The target is a DUF2777 domain-containing protein, and the sequence used here may be just one domain of it. Its site is made mostly of strands and loops, with acidic, aromatic and small polar side chains. The binder is a 64-residue minibinder. All structures and binding effects below are computed, and none was measured in a laboratory.

Target sequence: MEKRMNQLERCDRRWCNGYLLIENGHCLIEDEEGDIMLPESLQSTMICLKENDRWTKGELLGSMILHENGELLDIQGGEEIQYTASLAKGLLDLLMFVPENVFYDIIAQIEQLGFSVYDCVFSSFHSFQQVSFFQFSTDTQSLALQCHHDFALGQIRFEWTTSDGHRSVSQFDGI

Starting binder sequence: MEIEFKSKKALMKAVLKLFFGLDDVSISPSITLDSVKSFILSNVGKVEEVEFDKNKKTYILRLK

Here is the predicted structure of the unmutated complex.
């Protein structure tokens, strides 16, 4: 488990555009359309802050930013930021469910197709389900992953389909 | 027919339930409007348009 989490930590994280808000002394994140999220719903406190038309790194700490220069800045509200995408719960559950060789094959396939595990935008996975779905998206492409688990045969089959029409299938026994 | 939603998450949950029969899905808090539009328009033939009304701050799902 620690080895898998270390691998996931090293995967490419995607940056999203948004704004910081302060409401009753609490920090919130507003995305480009105005949908609101709590910083606690993200898996990383790292942000990029726009200052003088340049992006600088910082870390969200409650209602403050720890700037890369070591200064603590009060969040005023309205700051333009970039924040990282979060790992989808269903995908994490799948990645913890499968044998080690399958774990690495899933990661390799996602990366070979030009995606990151952090590009997963929705997921439907339960370890007891025969069919599970995962959707990945980047600025330019999407990827659909279907997972078929045959409990009687102990087999799991992955079907990968990209928006440009690439399709592949992988299957593993002894599950 | 038009259906309005107050968030990308609400829109996606409805589409997944109505057209895919999926009730228990996890949706990323970092989901983008472009990814929502791309997914729905590419995969749901009954949908004519997905639109965000900036004035109302609502998402509109227009069916054929």
């Amino acid at each position: 488990m620690e080895k898998r989490m270390n691998q996931l930590e090293r995967c490419d994280r995607r940056w999203c555009n948004g704004y910081l808000l302060i409401e009753n002394g609490h920090c919130l994140i507003e995305d480009e359309e105005g949908d609101i999220m709590l910083p606690e719903s993200l898996q990383s406190t790292m942000i990029c802050l726009k200052e003088n038309d340049r992006w600088t790194k910082g870390e969200l700490l409650g209602s403050m930013i720890l700037h890369e220069n070591g200064e603590l800045l009060d969040i005023q509200g309205g700051e333009e930021i970039q924040y990282t995408a979060s790992l989808a719960k269903g995908l994490l559950d799948l990645l913890m469910f499968v044998p080690e060789n399958v774990f690495y094959d899933i990661i390799a396939q996602i990366e070979q197709l030009g995606f990151s595990v952090y590009d997963c935008v929705f997921s439907s996975f339960h370890s007891f389900q025969q069919v599970s779905f995962f959707q990945f998206s980047t600025d330019t492409q999407s990827l659909a992953l279907q997972c078929h688990h045959d409990f009687a045969l102990g087999q799991i089959r992955f079907e990968w389909t990209t928006s440009d029409g690439h399709r592949s299938v992988s299957q593993f026994d002894g599950i | 027919m038009e259906i309005e939603f107050k968030s990308k998450k609400a829109l996606m949950k409805a589409v997944l339930k109505l057209f895919f029969g999926l009730d228990d899905v996890s949706i990323s808090p970092s989901i983008t409007l472009d990814s929502v539009k791309s997914f729905i328009l590419s995969n749901v033939g009954k949908v004519e348009e997905v639109e965000f009304d900036k004035n109302k701050k609502t998402y509109i799902l227009r069916l054929k």

At the outset, the binder's Lys8 forms salt bridges with the target's Asp31, Glu33 and Asp35, and its Leu33, Phe52 and Tyr59 lie against that same glutamate. The binder's Met12, Leu16, Ile27 and Phe39 gather around the target's Phe122, while its Ser26 and Ser28 pair backbones with the target's Ser123 and Val121. Each mutant is made from the best design so far, initially this one, and compared with it.

After F39I, the predicted interface is much less stable. In the binder's second helix, Ile39 still touches the target's Phe122 and Gln135, as Phe39 did, and the binder's Ser35 even gains a hydrogen bond to the target's Ser137. The contacts alone don't explain the loss, but a smaller, branched side chain may cover this surface less well than a flat ring.

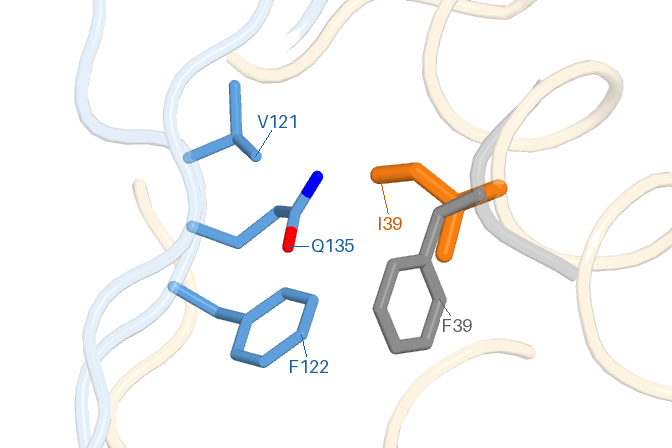
F39I beside the target's Val121, Phe122 and Gln135, with the old side chain gray, the new one orange and target residues blue. Throughout, dashed lines are the polar contacts of just the one model drawn; the description keeps to bonds found in a majority of the models.

With I27V, L33M, F52E and K57L together, binding is expected to fall sharply. The mutant has no reliable placement on the target. Previously, the binder's Ile27 lay against the target's Phe122, Leu33 and Phe52 against its Glu33, and Lys57 grazed its Glu30. A shorter side chain at 27 or a negative charge at 52 could hurt, but the mutations cannot be separated.

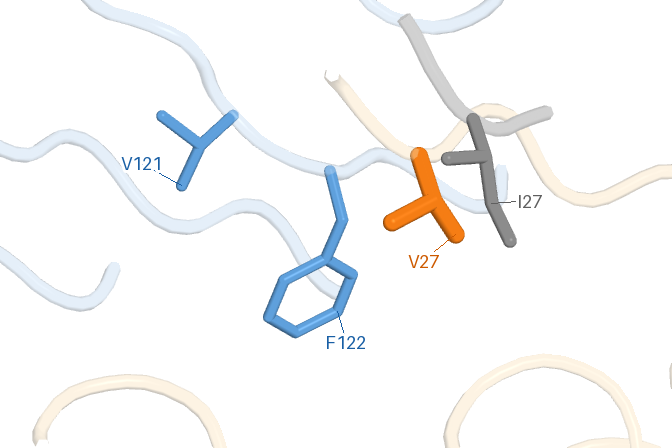
I27V near the target's Val121 and Phe122.

The complex bearing I31F is likely far looser. The binder's Ile31 sits in a loop, resting on the target's Val121, and with phenylalanine there no convincing complex emerges. Both side chains are hydrophobic, so the likely problem is shape: a rigid ring may not fit where isoleucine does.

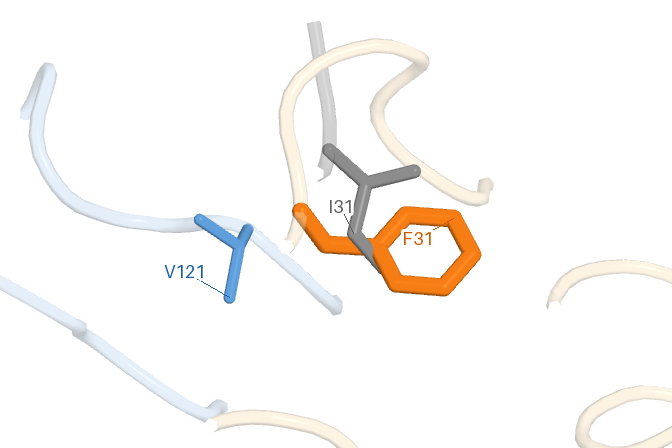
I31F next to the target's Val121.

Set L16Q, D24I, S26E and K57L against the best design so far, and the predicted advantage lies heavily with the existing design. The mutant's position is uncertain. It puts a polar group where the binder's Leu16 met the target's Phe122, removes the Asp24 side chain that hydrogen-bonded to the target's His126, and adds charge at the backbone pairing with the target's Ser123. Any of these might contribute.

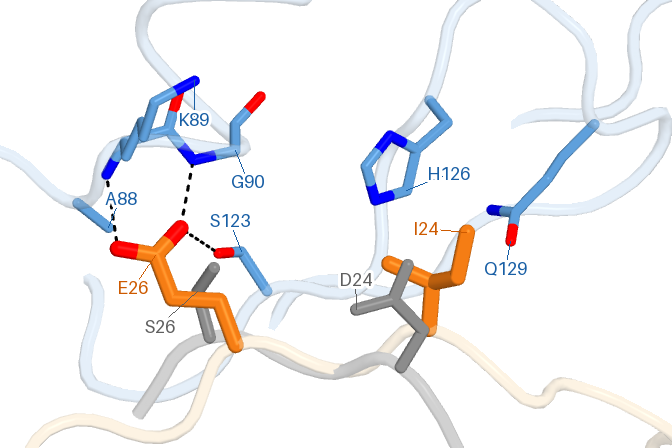
S26E and D24I, with target residues including Ala88, Lys89, Ser123 and His126.

The combination S26N, S30A, L33Y and Y59T is predicted to weaken binding greatly. Again the binder finds no dependable position. Its Ser30 had touched the target's Ala85, and its Tyr59 had lain against the target's Glu33 and Asp35, hydrogen-bonding to the latter. Threonine probably cannot reach as far, though the other mutations could matter just as much.

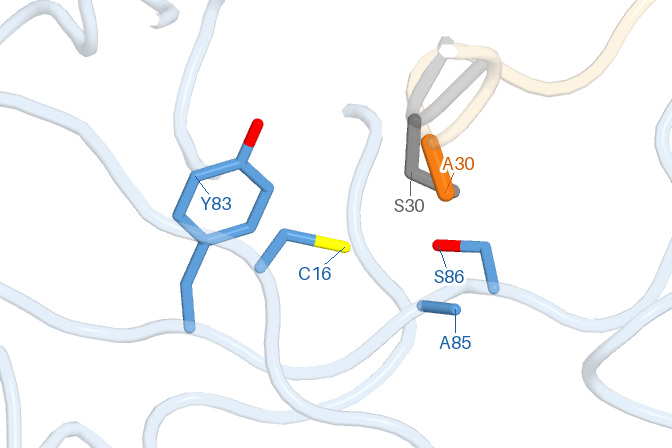
S30A, laid onto the earlier design's pose, near the target's Cys16, Tyr83, Ala85 and Ser86.

Judged against the best design so far, S26W improves predicted binding. Like the serine, the binder's Trp26 pairs backbones with the target's Ser123, but its ring also settles against the target's Ala88 and Phe122. Burying that broad surface seems to outweigh the loss of the hydrogen bond from the binder's Asp24 to the target's His126. Notice that a residue bonding through its backbone can still have a side chain worth improving. S26W is carried forward.

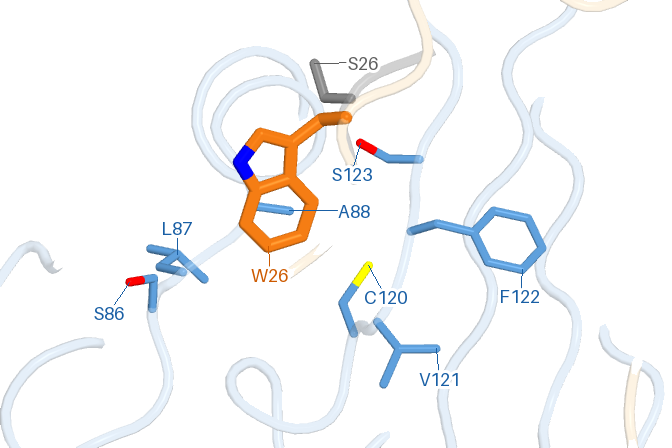
S26W among target residues including Ala88, Phe122 and Ser123.

After K8E, I27V, I31V and K57R, the modelled interface is far less stable, with no trustworthy arrangement of the two proteins. Glutamate at binder position 8 would face the target's Asp31, Glu33 and Asp35, making repulsion a reasonable suspect. However, the valines also shorten side chains that touched the target's Phe122 and Val121, so charge need not be the whole story.

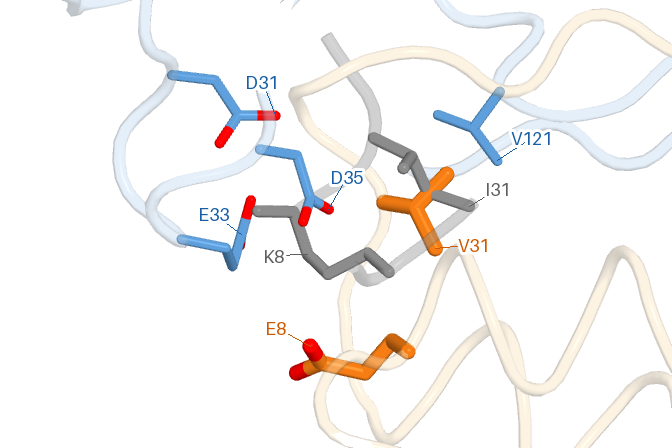
K8E and I31V with the target's Asp31, Glu33, Asp35 and Val121.

With L16M, D23N, P29A and F39W, expected binding drops steeply. The binder shifts on the target. Its Met16, Phe20 and Trp39 reach the target's Phe133, and Ala29 meets the target's Asp31, whereas Pro29 touched Leu42. Meanwhile the binder's Lys8 loses its bonds to the target's Asp31 and Asp35, although Lys9 picks up Asp35. The new contacts apparently fail to make up for those disturbed.

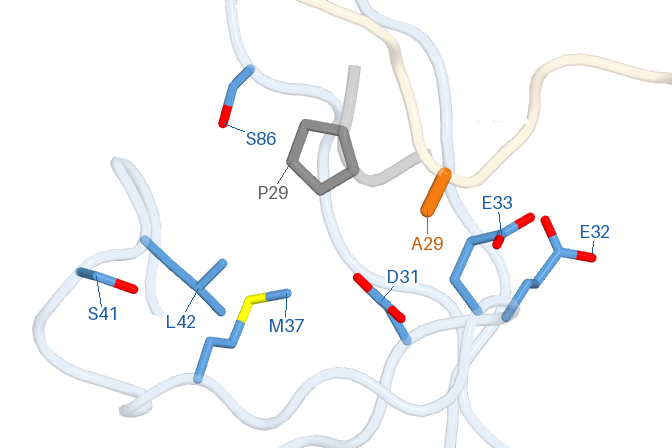
P29A with target residues including Asp31, Ser41 and Leu42.

The complex bearing F39W alone is likely looser. The binder's Trp39 keeps the contacts with the target's Phe122 and Gln135 and adds a hydrogen bond to Gln135. These contacts do not account for the decline. Perhaps the larger ring fits awkwardly in this setting; an extra hydrogen bond is no guarantee of a gain.

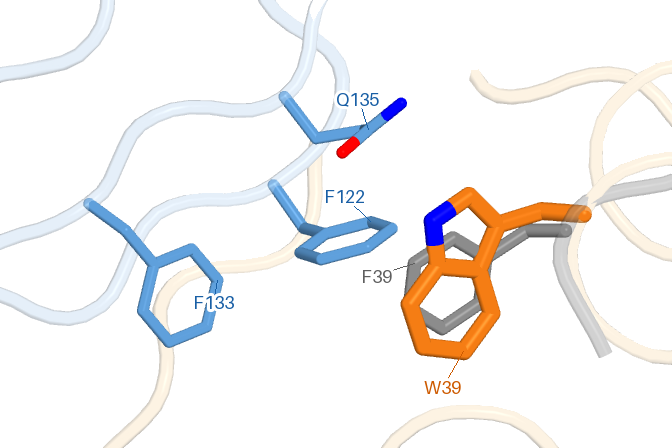
F39W beside the target's Phe122, Phe133 and Gln135.

Comparing F39K with the best design so far, predicted binding strongly favors the existing design. The binder's Phe39 lay on the target's Phe122 and Gln135, whereas the lysine mutant cannot be placed with any certainty. A flexible, charged side chain is presumably a poor partner for the target's aromatic ring.

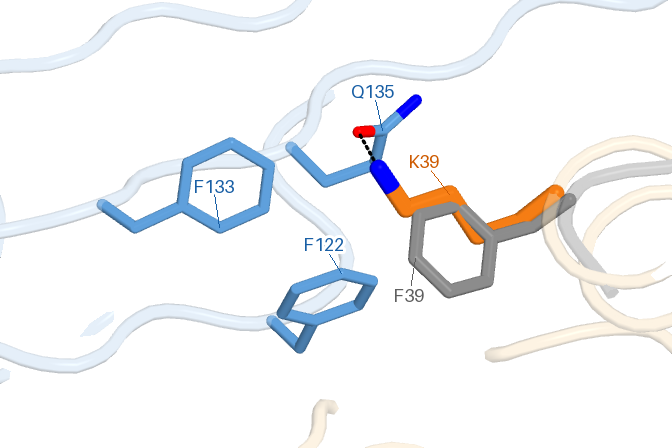
F39K with the target's Phe122, Phe133 and Gln135.

Together, S28N, S38N, F39W and N55E are predicted to strengthen binding. The binder's Asn28 keeps the backbone pairing with the target's Val121 and adds hydrogen bonds to the backbones of its Ser86 and Cys120. Where the binder's Ser38 had no lasting contact, Asn38 hydrogen-bonds to the target's Ser137 and the backbones of its Thr138 and Gln141, while resting against Asp139 and Thr140. The binder's Trp39 bonds to the target's Gln135 and now also touches Ser137; position 55 makes no lasting contact before or after.

Asparagine's amide both donates and accepts hydrogen bonds, which suits exposed loop backbone. Since F39W alone was unfavorable, the gain probably depends on its companions, though none is isolated here. All four mutations are carried forward.

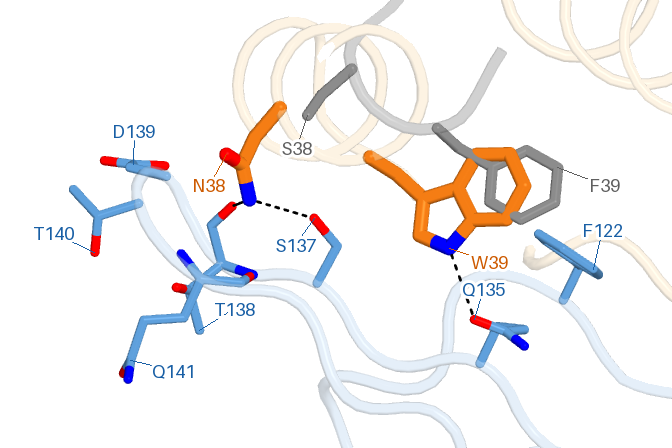
F39W and S38N with the target's Phe122, Gln135 and Ser137 through Gln141.

Judged against this new best design, L33E greatly diminishes predicted binding. The binder's Leu33 rested on the target's Glu33, but its replacement makes no persistent contact. The binder's Lys8 and Tyr59 form new hydrogen bonds to that target glutamate, yet Lys8 loses its bonds to the target's Asp31 and Asp35. Adding negative charge beside an acidic patch plausibly upsets the whole arrangement.

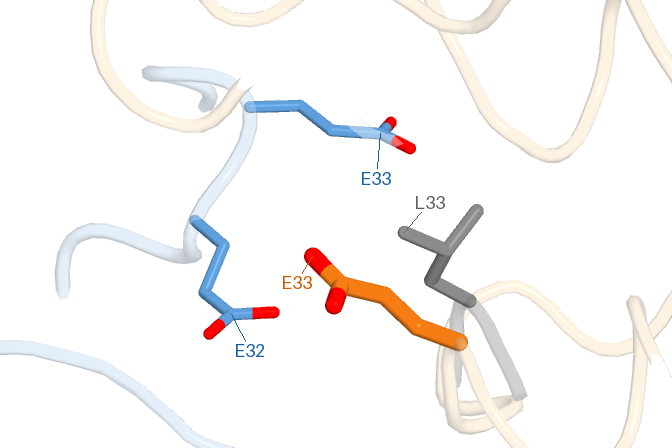
L33E near the target's Glu32 and Glu33.

After T32N, the predicted interface is more stable. Neither residue at this binder loop position holds a contact with the target, so any effect is presumably indirect, perhaps through loop shape. The binder's Met12 gains contact with the target's Val121, and Trp26 with its Ser86 and Leu87, while the binder's Leu22 and Pro29 leave the target's Phe133 and Ser41, respectively. T32N is carried forward.

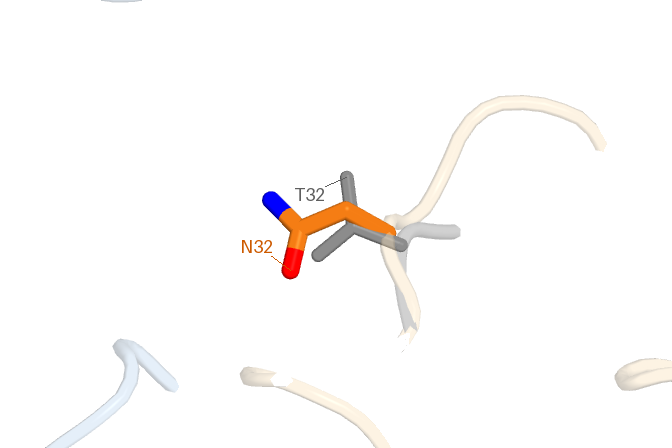
T32N, with no target residue close enough to be drawn.

With R62K, binding is expected to stay about level. In the binder's third strand, neither arginine nor lysine engages the target, and the charge is preserved, so little change makes sense. Arg62 stays.

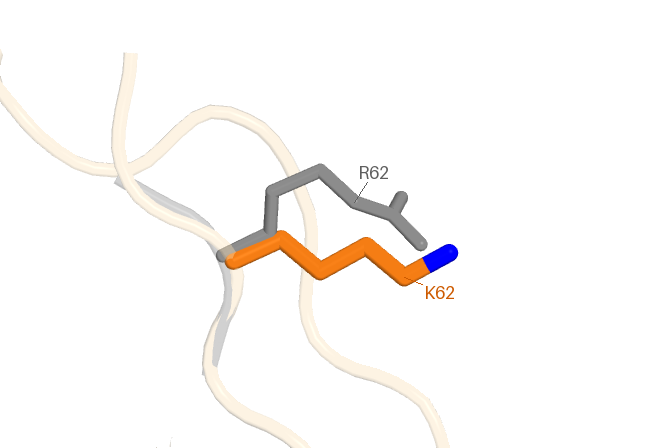
R62K, with no target residue near enough to show.

The complex bearing K8D is likely much looser, and no credible binding position remains. In the binder's first helix, Lys8 formed salt bridges with the target's Asp31, Glu33 and Asp35. Aspartate is both shorter and oppositely charged, so it probably exchanges attraction for repulsion. This single mutation supports the suspicion raised by the mutant containing K8E.

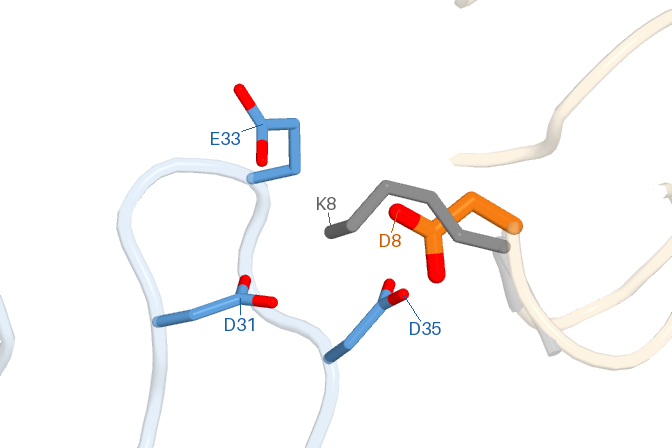
K8D, laid onto the earlier design's pose, with the target's Asp31, Glu33 and Asp35.

Between N38V and the best design so far, the predicted advantage goes to the existing design. The binder's Val38 still lies against the target's Asp139 to Gln141, but cannot make asparagine's hydrogen bonds to Ser137 and the loop backbone. The binder's Met12 and Trp26 also lose contact with the target's Val121 and Leu87, respectively, while the Leu22 and Pro29 contacts lost with T32N return. This suggests that the target loop rewards hydrogen bonding beyond simple contact.

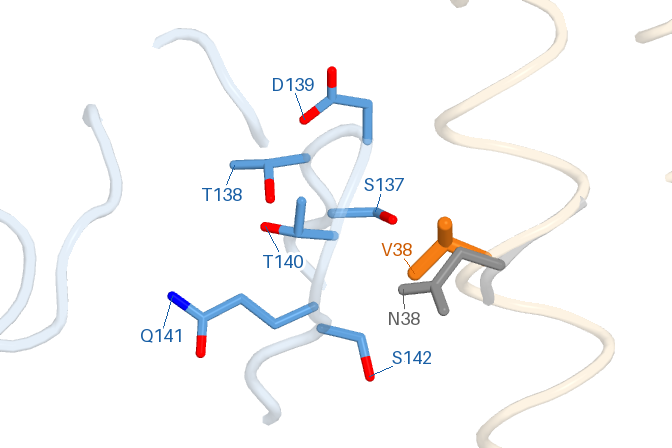
N38V beside the target's Ser137 through Ser142.

F52Q is predicted to leave binding essentially unchanged. In the binder's second strand, Phe52 lay against the target's Glu33, whereas Gln52 hydrogen-bonds to its backbone. The binder's Lys8 and Leu33 gain contacts with that glutamate as Tyr59 loses one. The exchanges seem to balance, and Phe52 stays.

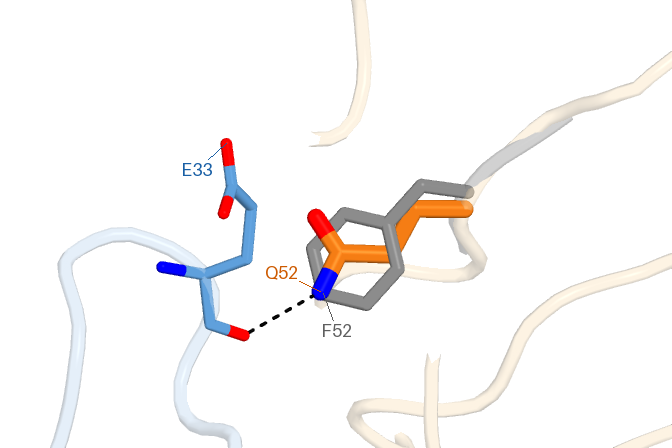
F52Q next to the target's Glu33.

Judged against the best design so far, S35N brings no real change in predicted binding. The binder's Ser35 already touches and hydrogen-bonds to the target's Ser137. Asn35 keeps this, touches the target's Thr138 and bonds to the backbone of its Asp139. Those additions may only repay the cost of ordering a longer polar side chain and stripping away its water. Ser35 stays.

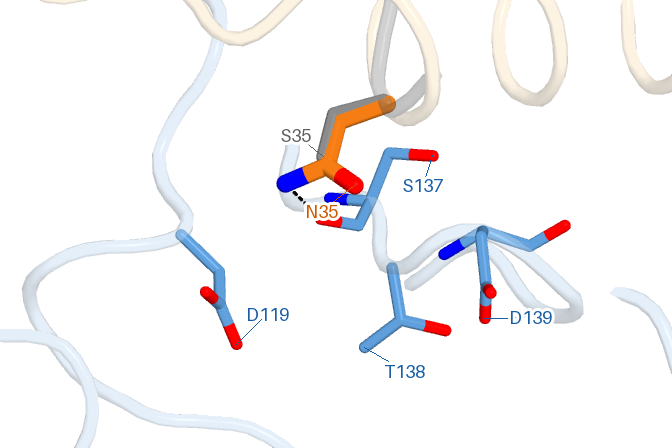
S35N with the target's Asp119, Ser137, Thr138 and Asp139.

The best design overall carries S26W, S28N, T32N, S38N, F39W and N55E. It is predicted to bind far better than the starting design, and its interface is modelled with confidence.

Final binder sequence: MEIEFKSKKALMKAVLKLFFGLDDVWINPSINLDSVKNWILSNVGKVEEVEFDKEKKTYILRLK

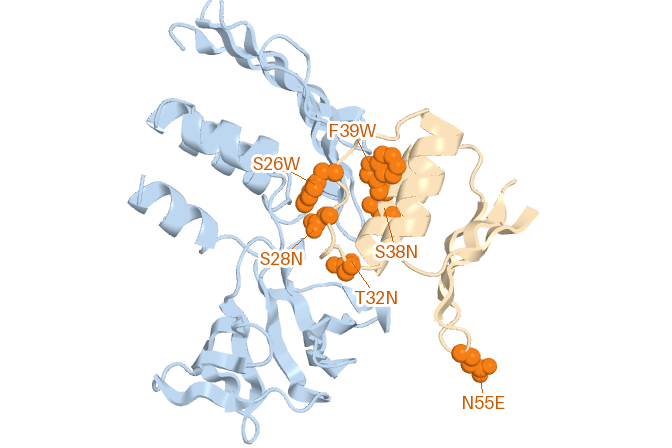
The whole final complex, with the target pale blue, the binder pale orange and side chains that differ from the start shown as orange spheres.

At the target's acidic patch of Asp31, Glu33 and Asp35, the predictions favor a long, positive side chain at binder position 8, with Leu33 and Tyr59 alongside and either phenylalanine or glutamine at 52. They disfavor acidic residues at 8 and 33.

Around the target's Val121 and Phe122, they favor preserved backbone pairing at binder positions 26 and 28, tryptophan at 26, and isoleucine over phenylalanine at 31, with Met12 and Leu16 completing the hydrophobic cover. Position 39 does best with an aromatic ring rather than isoleucine or lysine, though tryptophan appears in an improved design only together with other mutations.

Along the target's Ser137 to Gln141, the predictions favor a hydrogen-bonding amide over valine at binder position 38, while serine suffices at 35. Asparagine is also favored at 32, apparently indirectly. Above all, they argue against trading the Lys8 salt bridges for scattered new contacts.